# Substitutions in a nanobody against Virulence-associated protein 2

The target, Virulence-associated protein 2 from Helicobacter typhlonius: MKFGKTDNKRLKSIAFDLDTKALQEHYTKGDWHNAYNDIAAFLGKQHFTLSQGSVYDSTTKFSDRELGFLIETMSEELTWLPHCVKSIRGL

The starting nanobody: QVQLQESGGGLVQPGGSLRLSCAASGTIANSLGLGWYRQAPGKERELVASIFINGVTIYAESVEGRFTISRDNVKNTLYLQMNSLKPEDTAMYYCRDRTTNSWGQGTQVTVSS

Folding the sequences together gives this model.
């Protein structure tokens, strides 16, 4: 058993893997390649910056609870995302 | 409108298992996301597990590998299988449909020796 374990804030990363066939079906706001721009815009407002590929790194510290809430909020605002994600991984 | 009712909570010893159920009055097949949340005394409510309409699951780090979210669209029910329970899992557990922003009333899980 670990003593003193808390919900510590630390720098986080989020990796996305999208299904491009699903994007072509469910992303209806123009060119489906713009889905990546929508993710970048949302995460940019939350202090995440694109590192490489589909990985975003935060410039501020988050708790695990805050990261969970952020992912939930993103899926609510980008309503195409729950159809098109193959995986989402947090650090 | 979807009405949600949790069940399956109870008192269990550390290392034990419980299976929570969330029965829905309306169809959940078209929900963009369903989730289990928990709130311990003196703490804020937190996401435990989520399942998207396409079947992709997300888990809080503290429960990954121990808990499994699933849904049965025929039975119109969301499940949370909880294994290897620890005292820190003690909380009121809620299910939520994010499409309608509907919450259940909660079911208490208590892990104590």
């Amino acid at each position: 058993m670990k003593f003193g374990k808390t919900d510590n804030k630390r720098l986080k990363s989020i990796a996305f893997d999208l299904d491009t066939k699903a994007l072509q079906e469910h992303y209806t706001k123009g060119d489906w390649h713009n889905a990546y721009n929508d993710i970048a815009a949302f995460l940019g407002k939350q202090h995440f910056t694109l590192s490489q590929g589909s990985v975003y790194d935060s410039t501020t510290k988050f708790s695990d609870r805050e990261l969970g809430f952020l992912i939930e909020t993103m899926s609510e605002e980008l309503t195409w995302l729950p159809h098109c994600v193959k995986s989402i991984r947090g650090l | 409108q979807v009405q949600l009712q949790e069940s399956g909570g109870g008192l269990v010893q550390p290392g034990g298992s419980l299976r929570l159920s969330c029965a829905a009055s309306g169809t959940i097949a078209n929900s963009l996301g369903l989730g289990w949340y928990r709130q311990a005394p003196g703490k804020e409510r937190e996401l435990v597990a989520s399942i998207f309409i396409n079947g992709v699951t997300i888990y809080a780090e503290s429960v990954e590998g121990r808990f499994t979210i699933s849904r049965d669209n025929v039975k119109n029910t969301l499940y949370l299988q909880m294994n290897s329970l620890k005292p820190e899992d003690t909380a009121m557990y809620y299910c939520r449909d994010r499409t309608t922003n509907s919450w259940g009333q909660g079911t208490q899980v208590t892990v104590s020796s």

The target site combines a helical face carrying Arg65, Glu72 and Glu76, a patch around Pro82 and His83, and an adjoining strand. The nanobody meets it with all three CDR loops and part of its framework. Numbering is sequential along each chain, not by an antibody scheme.

All structures and outcomes here are computed predictions, not measurements. Each variant is compared with the parent sequence, the best design up to that point.

1. True or false: Leu32Arg + Val56Asn would outperform the parent sequence in predicted binding? False, it would fall far short. In the parent, Leu32 of CDR1 rests against target Thr79, Pro82 and His83, and Val56 of CDR2 against target Val85 and Lys86. The variant has no reliable pose. Either the long, charged arginine or the polar asparagine could be disrupting that packing.

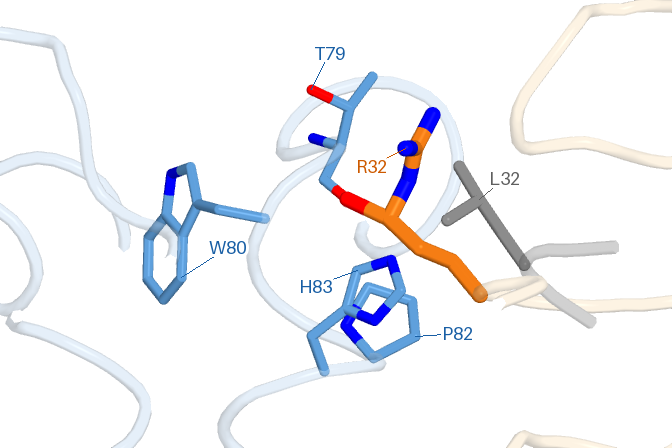
Leu32Arg near target Thr79, Trp80, Pro82 and His83, with the old side chain gray, the new one orange and target residues blue. The close-ups each come from a single predicted structure, whose polar contacts are dashed; some don't hold up in repeat predictions, and the text doesn't count them.

2. Does Leu32Ile + Arg96Tyr hurt predicted binding? Yes, severely, and the complex cannot be placed with confidence. Tyrosine cannot replace the salt bridge from Arg96 in CDR3 to target Glu76, while isoleucine moves a branch closer to the CDR1 backbone. The lost charge is a plausible cause, but the two effects are not separated.

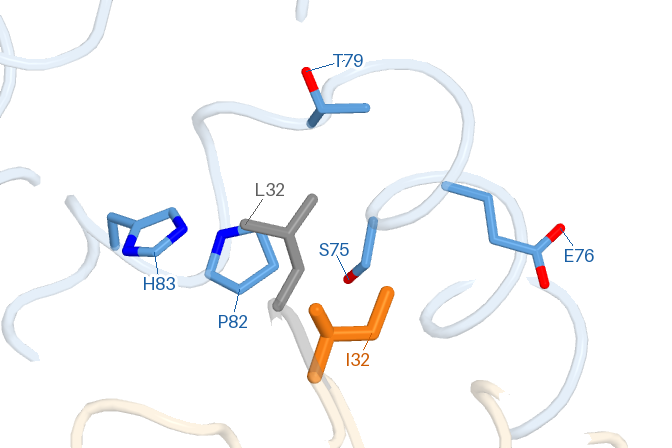
Leu32Ile beside target Ser75, Glu76, Thr79, Pro82 and His83.

3. Does Leu32Asn + Arg98Ser retain less predicted affinity than the parent sequence? No, it holds more, and becomes the parent. Asn32 keeps only the contact with target Pro82. Ser98 in CDR3 still lies against target Glu76 but gives up arginine's salt bridge to Glu72, and binder Tyr37 loses its hydrogen bond to that glutamate. These losses do not explain the gain.

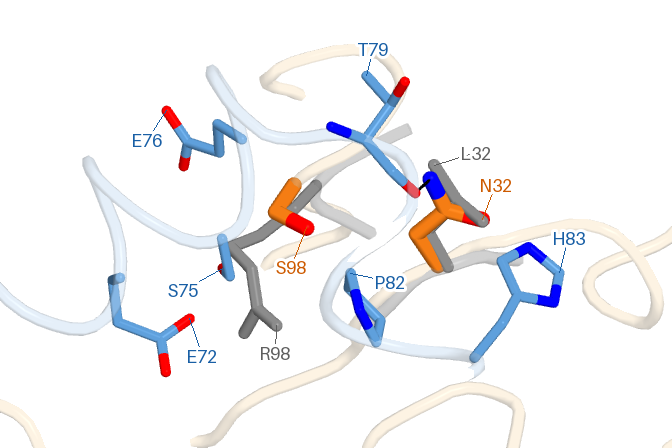
Leu32Asn + Arg98Ser with target Glu72, Ser75, Glu76, Thr79, Pro82 and His83.

4. Is predicted binding lower or higher after Asn54Ile? Much lower, with no dependable pose. Asn54 in CDR2 hydrogen-bonds to the target backbone at Pro82 and Val85 and nestles against His83. An isoleucine side chain cannot form hydrogen bonds, so it probably leaves backbone groups without a partner.

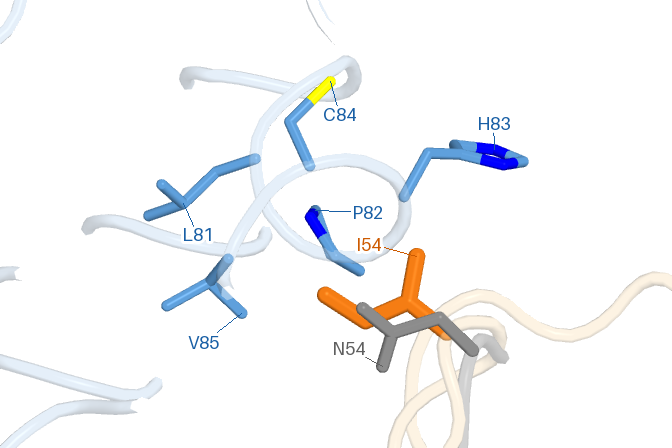
Asn54Ile, laid onto the parent's pose, near target Leu81, Pro82, His83, Cys84 and Val85.

5. What would you expect from Ile58Trp + Tyr59Phe? Expect stronger binding, and both CDR2 substitutions are carried forward. Ile58 only grazes target Ile71 and Glu72, whereas Trp58 spreads across Leu67, Ile71, Ile88, Arg89 and Gly90. Its broad ring seems well suited to this largely nonpolar surface between helix and strand. Position 59 makes no lasting contact either way.

Elsewhere, binder Glu61 gains a salt bridge to target Lys12. Target Glu72 changes partners, gaining bonds to binder Tyr37 and Arg96 while losing touch with Leu47 and Ser50.

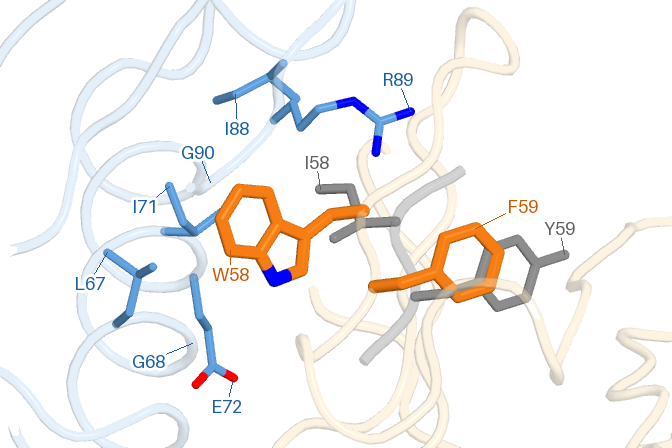
Ile58Trp + Tyr59Phe with target Leu67, Gly68, Ile71, Glu72, Ile88, Arg89 and Gly90.

6. True or false: Phe52Tyr + Thr57Val would beat the parent sequence in predicted binding? False, the two would roughly tie, so the parent stays. In CDR2, Tyr52 keeps phenylalanine's contacts with target Ser75, Pro82 and Val85 and adds Ile88, with no new hydrogen bond. Val57, like threonine, only brushes target Ile88. Either aromatic ring appears to fit at 52.

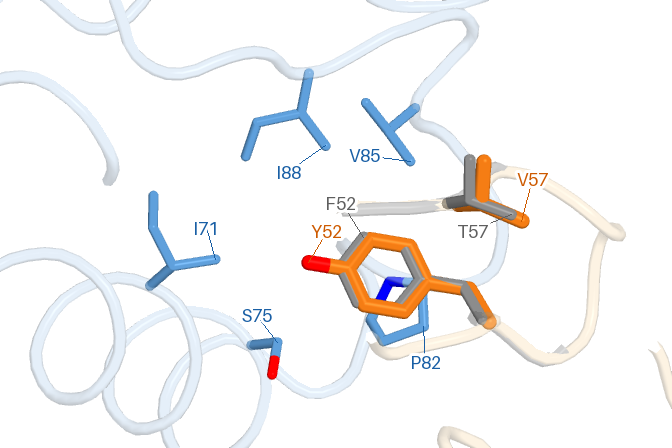
Phe52Tyr + Thr57Val near target Ile71, Ser75, Pro82, Val85 and Ile88.

7. Does Ser50Lys hurt predicted binding? No, it helps, and it is kept. Ser50 in CDR2 has no consistent target contact in the parent, and the longer lysine just reaches target Ser75. So faint a contact explains little, and no salt bridge appears despite the acidic helix nearby.

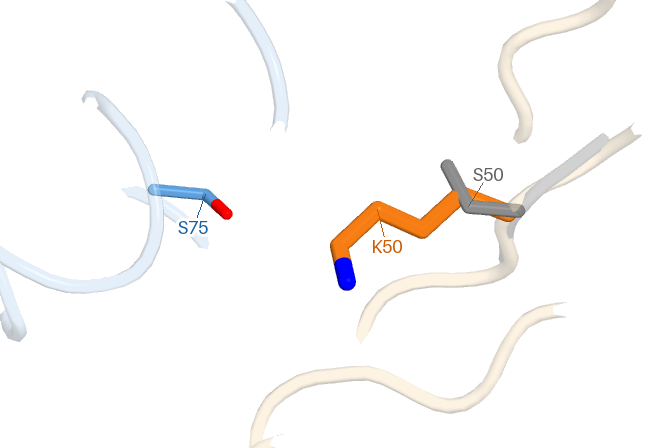
Ser50Lys beside target Ser75.

8. Does Gly33Ser + Thr57Pro retain less predicted affinity than the parent sequence? No, it holds more, and both substitutions stay. Position 33 in CDR1 makes no sustained contact before or after, and position 57 still only skims target Ile88. Contacts offer no explanation, though removing glycine and adding proline both restrict the backbone and may steady the loops.

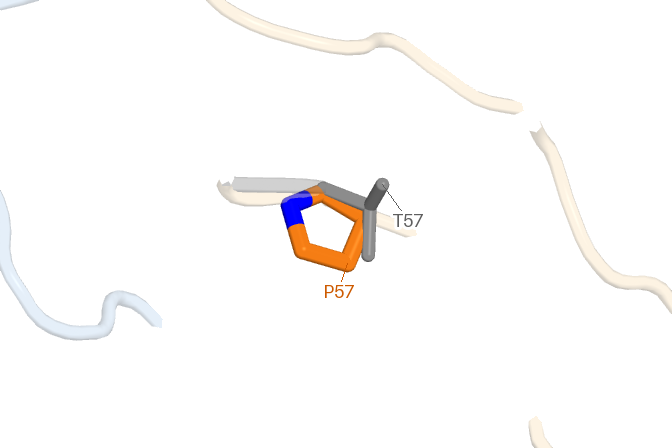
Thr57Pro, with no target residue close enough to be drawn.

9. Is predicted binding lower or higher after Val56His + Arg96Lys? Lower. His56 keeps target Val85, trades Lys86 for Ser87 and hydrogen-bonds to the Ile88 backbone. Lys96 preserves both salt bridges, to target Glu72 and Glu76. However, binder Asn54 loses a hydrogen bond it makes in the parent to the His83 backbone, so the larger histidine may be nudging CDR2 out of place.

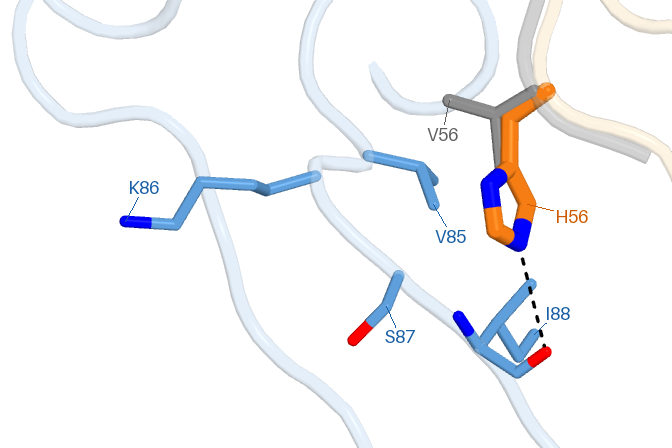
Val56His along target Val85, Lys86, Ser87 and Ile88.

10. What would you expect from Val56Leu + Trp58Ile? Expect much weaker binding. Leu56 adds target Ser87 to valine's contacts, but Ile58 touches only Ile88 of the broad patch that tryptophan covers. Binder Asn54 shifts a backbone hydrogen bond from target His83 to Pro82, and binder Glu64 loses its salt bridge to target Arg89. Losing the ring is the likeliest cause, although leucine may contribute.

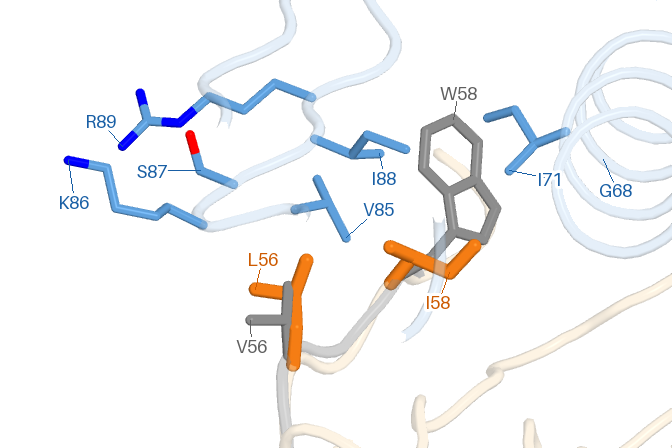
Trp58Ile + Val56Leu with target Gly68, Ile71, Val85, Lys86, Ser87, Ile88 and Arg89.

11. True or false: Lys50Met would outperform the parent sequence in predicted binding? False, they would be about level, and lysine stays. In the current parent, Lys50 lies against target Glu72, while methionine leans on Ile71 instead. Since a neutral side chain does as well, reach probably matters more than charge here.

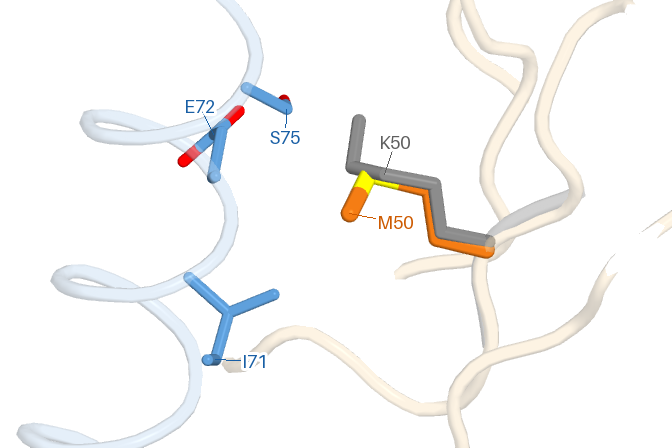
Lys50Met near target Ile71, Glu72 and Ser75.

12. Does Trp58Leu hurt predicted binding? Yes. Leucine keeps target Ile71 but loses Leu67, Ile88, Arg89 and Gly90, and binder Asn54 again loses its bond to the His83 backbone. This lone substitution suggests that being hydrophobic is not enough, and that the side chain must span helix and strand.

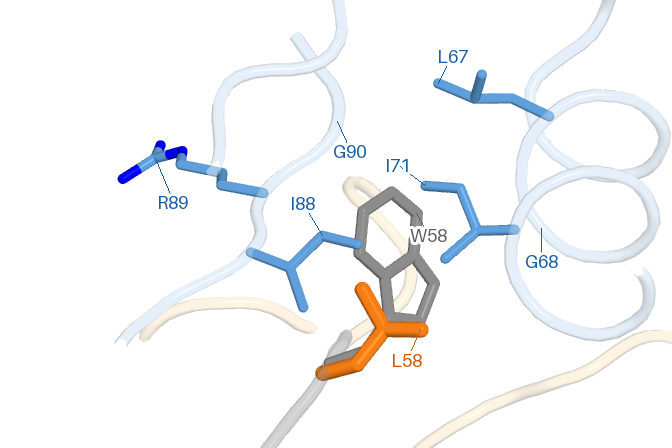
Trp58Leu with target Leu67, Gly68, Ile71, Ile88, Arg89 and Gly90.

13. Does Val56Ala + Phe59Tyr retain less predicted affinity than the parent sequence? No, about the same, and the parent is unchanged. Ala56 keeps target Val85 and lets go of Lys86, a contact that seems dispensable. Position 59 remains out of steady contact, which supports crediting tryptophan for the gain in variant 5.

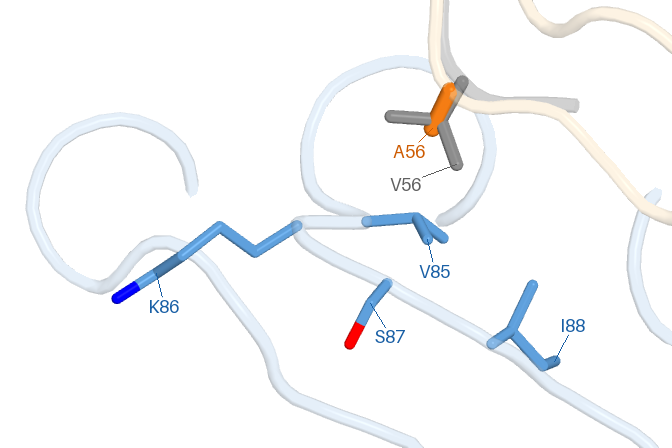
Val56Ala beside target Val85, Lys86, Ser87 and Ile88.

14. Is predicted binding lower or higher after Ile53Asp + Asn54Arg? Lower. In CDR2, Asp53 gains a hydrogen bond to target His83 but loses isoleucine's packing against Pro82. Arg54 still touches His83 and forms a salt bridge with target Asp19, but forfeits the backbone hydrogen bonds to His83 and Val85. The new polar contacts apparently do not make up for the close fit they replace.

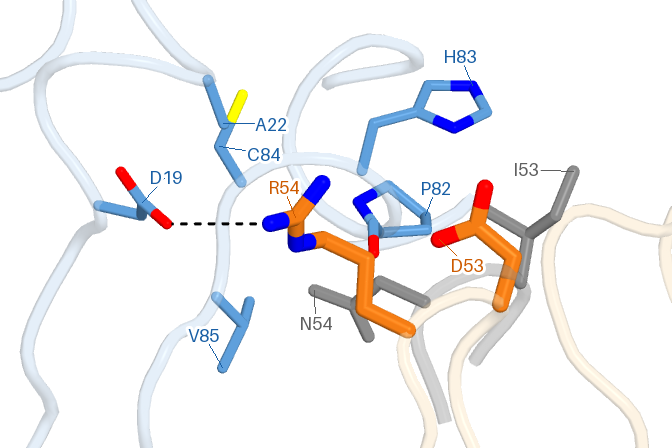
Asn54Arg + Ile53Asp with target Asp19, Ala22, Pro82, His83, Cys84 and Val85.

15. What would you expect from Lys50His + Val56Trp? Expect far weaker binding, with no trustworthy pose. Rings replace the flexible lysine beside target Glu72 and the compact valine against Val85 and Lys86. Crowding at 56 would fit the other variants that enlarge it, but His50 could also be responsible.

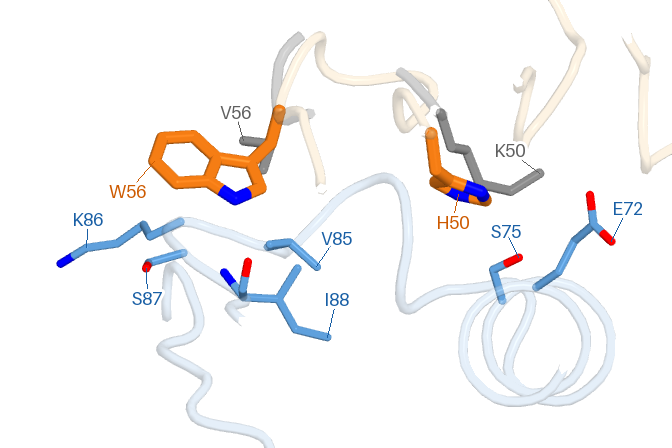
Val56Trp + Lys50His near target Glu72, Ser75, Val85, Lys86, Ser87 and Ile88.

16. True or false: Asn32Asp + Trp58Arg would improve on the parent sequence's predicted binding? False, it would do far worse, and no convincing pose emerges. In the parent, Asn32 touches target Pro82 and hydrogen-bonds to His83; aspartate adds a charge there and cannot donate a hydrogen bond. Arg58 would put a positive charge on a mostly nonpolar patch beside target Arg89. Either could be costly.

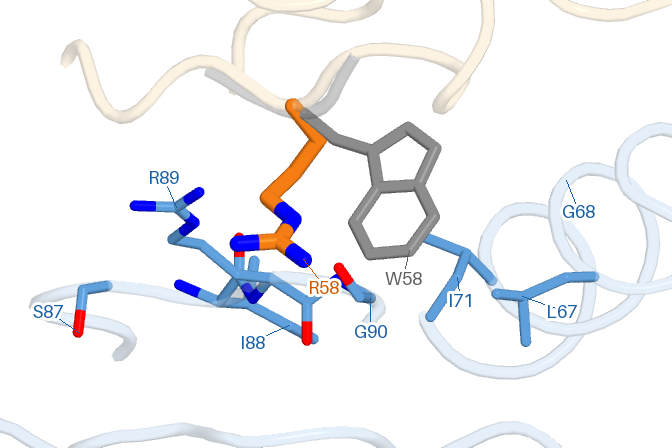
Trp58Arg, laid onto the parent's pose, near target Leu67, Gly68, Ile71, Ser87, Ile88, Arg89 and Gly90.

17. Does Asn32Leu + Ile53Thr hurt predicted binding? Yes. Leu32 makes no stable contact in this setting, so the packing with target Pro82 and the hydrogen bond to His83 both go. Thr53 touches the same two residues as isoleucine, but is smaller and more polar. The lost Asn32 contacts are the more visible cause, though neither substitution is tested alone.

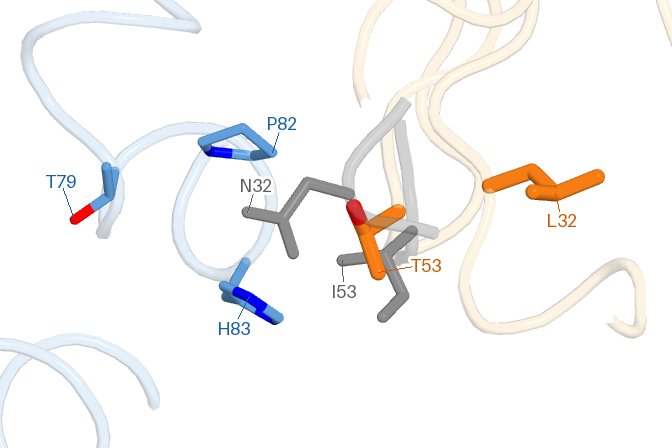
Ile53Thr + Asn32Leu beside target Thr79, Pro82 and His83.

The best design is variant 8, which carries Leu32Asn + Gly33Ser + Ser50Lys + Thr57Pro + Ile58Trp + Tyr59Phe + Arg98Ser. It has a confidently modelled interface and is predicted to bind far better than the starting nanobody.

Its sequence: QVQLQESGGGLVQPGGSLRLSCAASGTIANSNSLGWYRQAPGKERELVAKIFINGVPWFAESVEGRFTISRDNVKNTLYLQMNSLKPEDTAMYYCRDSTTNSWGQGTQVTVSS

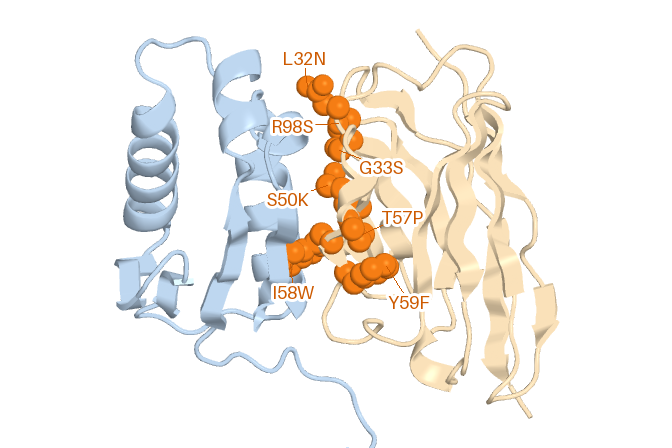
The final complex, with the target pale blue, the binder pale orange and the side chains that differ from the start as orange spheres.

What does this target want from a binder? The predictions favor an interface centered on CDR2, with the clearest support for two residues: Trp58, spanning the target's helix and strand, and Asn54, hydrogen-bonding to its backbone at His83 and Val85. Around target Pro82, they favor an aromatic ring at binder position 52 and, less certainly, Ile53 and Asn32. Position 50 suits a long, flexible side chain, position 56 a small nonpolar one, and Ser33 with Pro57 helps as a pair.

The favored design also keeps a positive charge at binder position 96, facing target Glu72 and Glu76. Its framework adds a hydrogen bond from Tyr37 to target Glu72, and salt bridges from Glu61 to target Arg10 and Lys12 and from Glu64 to target Arg89.

The predictions argue against shrinking Trp58 or replacing Asn54. On the weaker evidence of paired substitutions, they also disfavor bulk at 56, charge at 32, 53 or 58, and removing the charge at 96.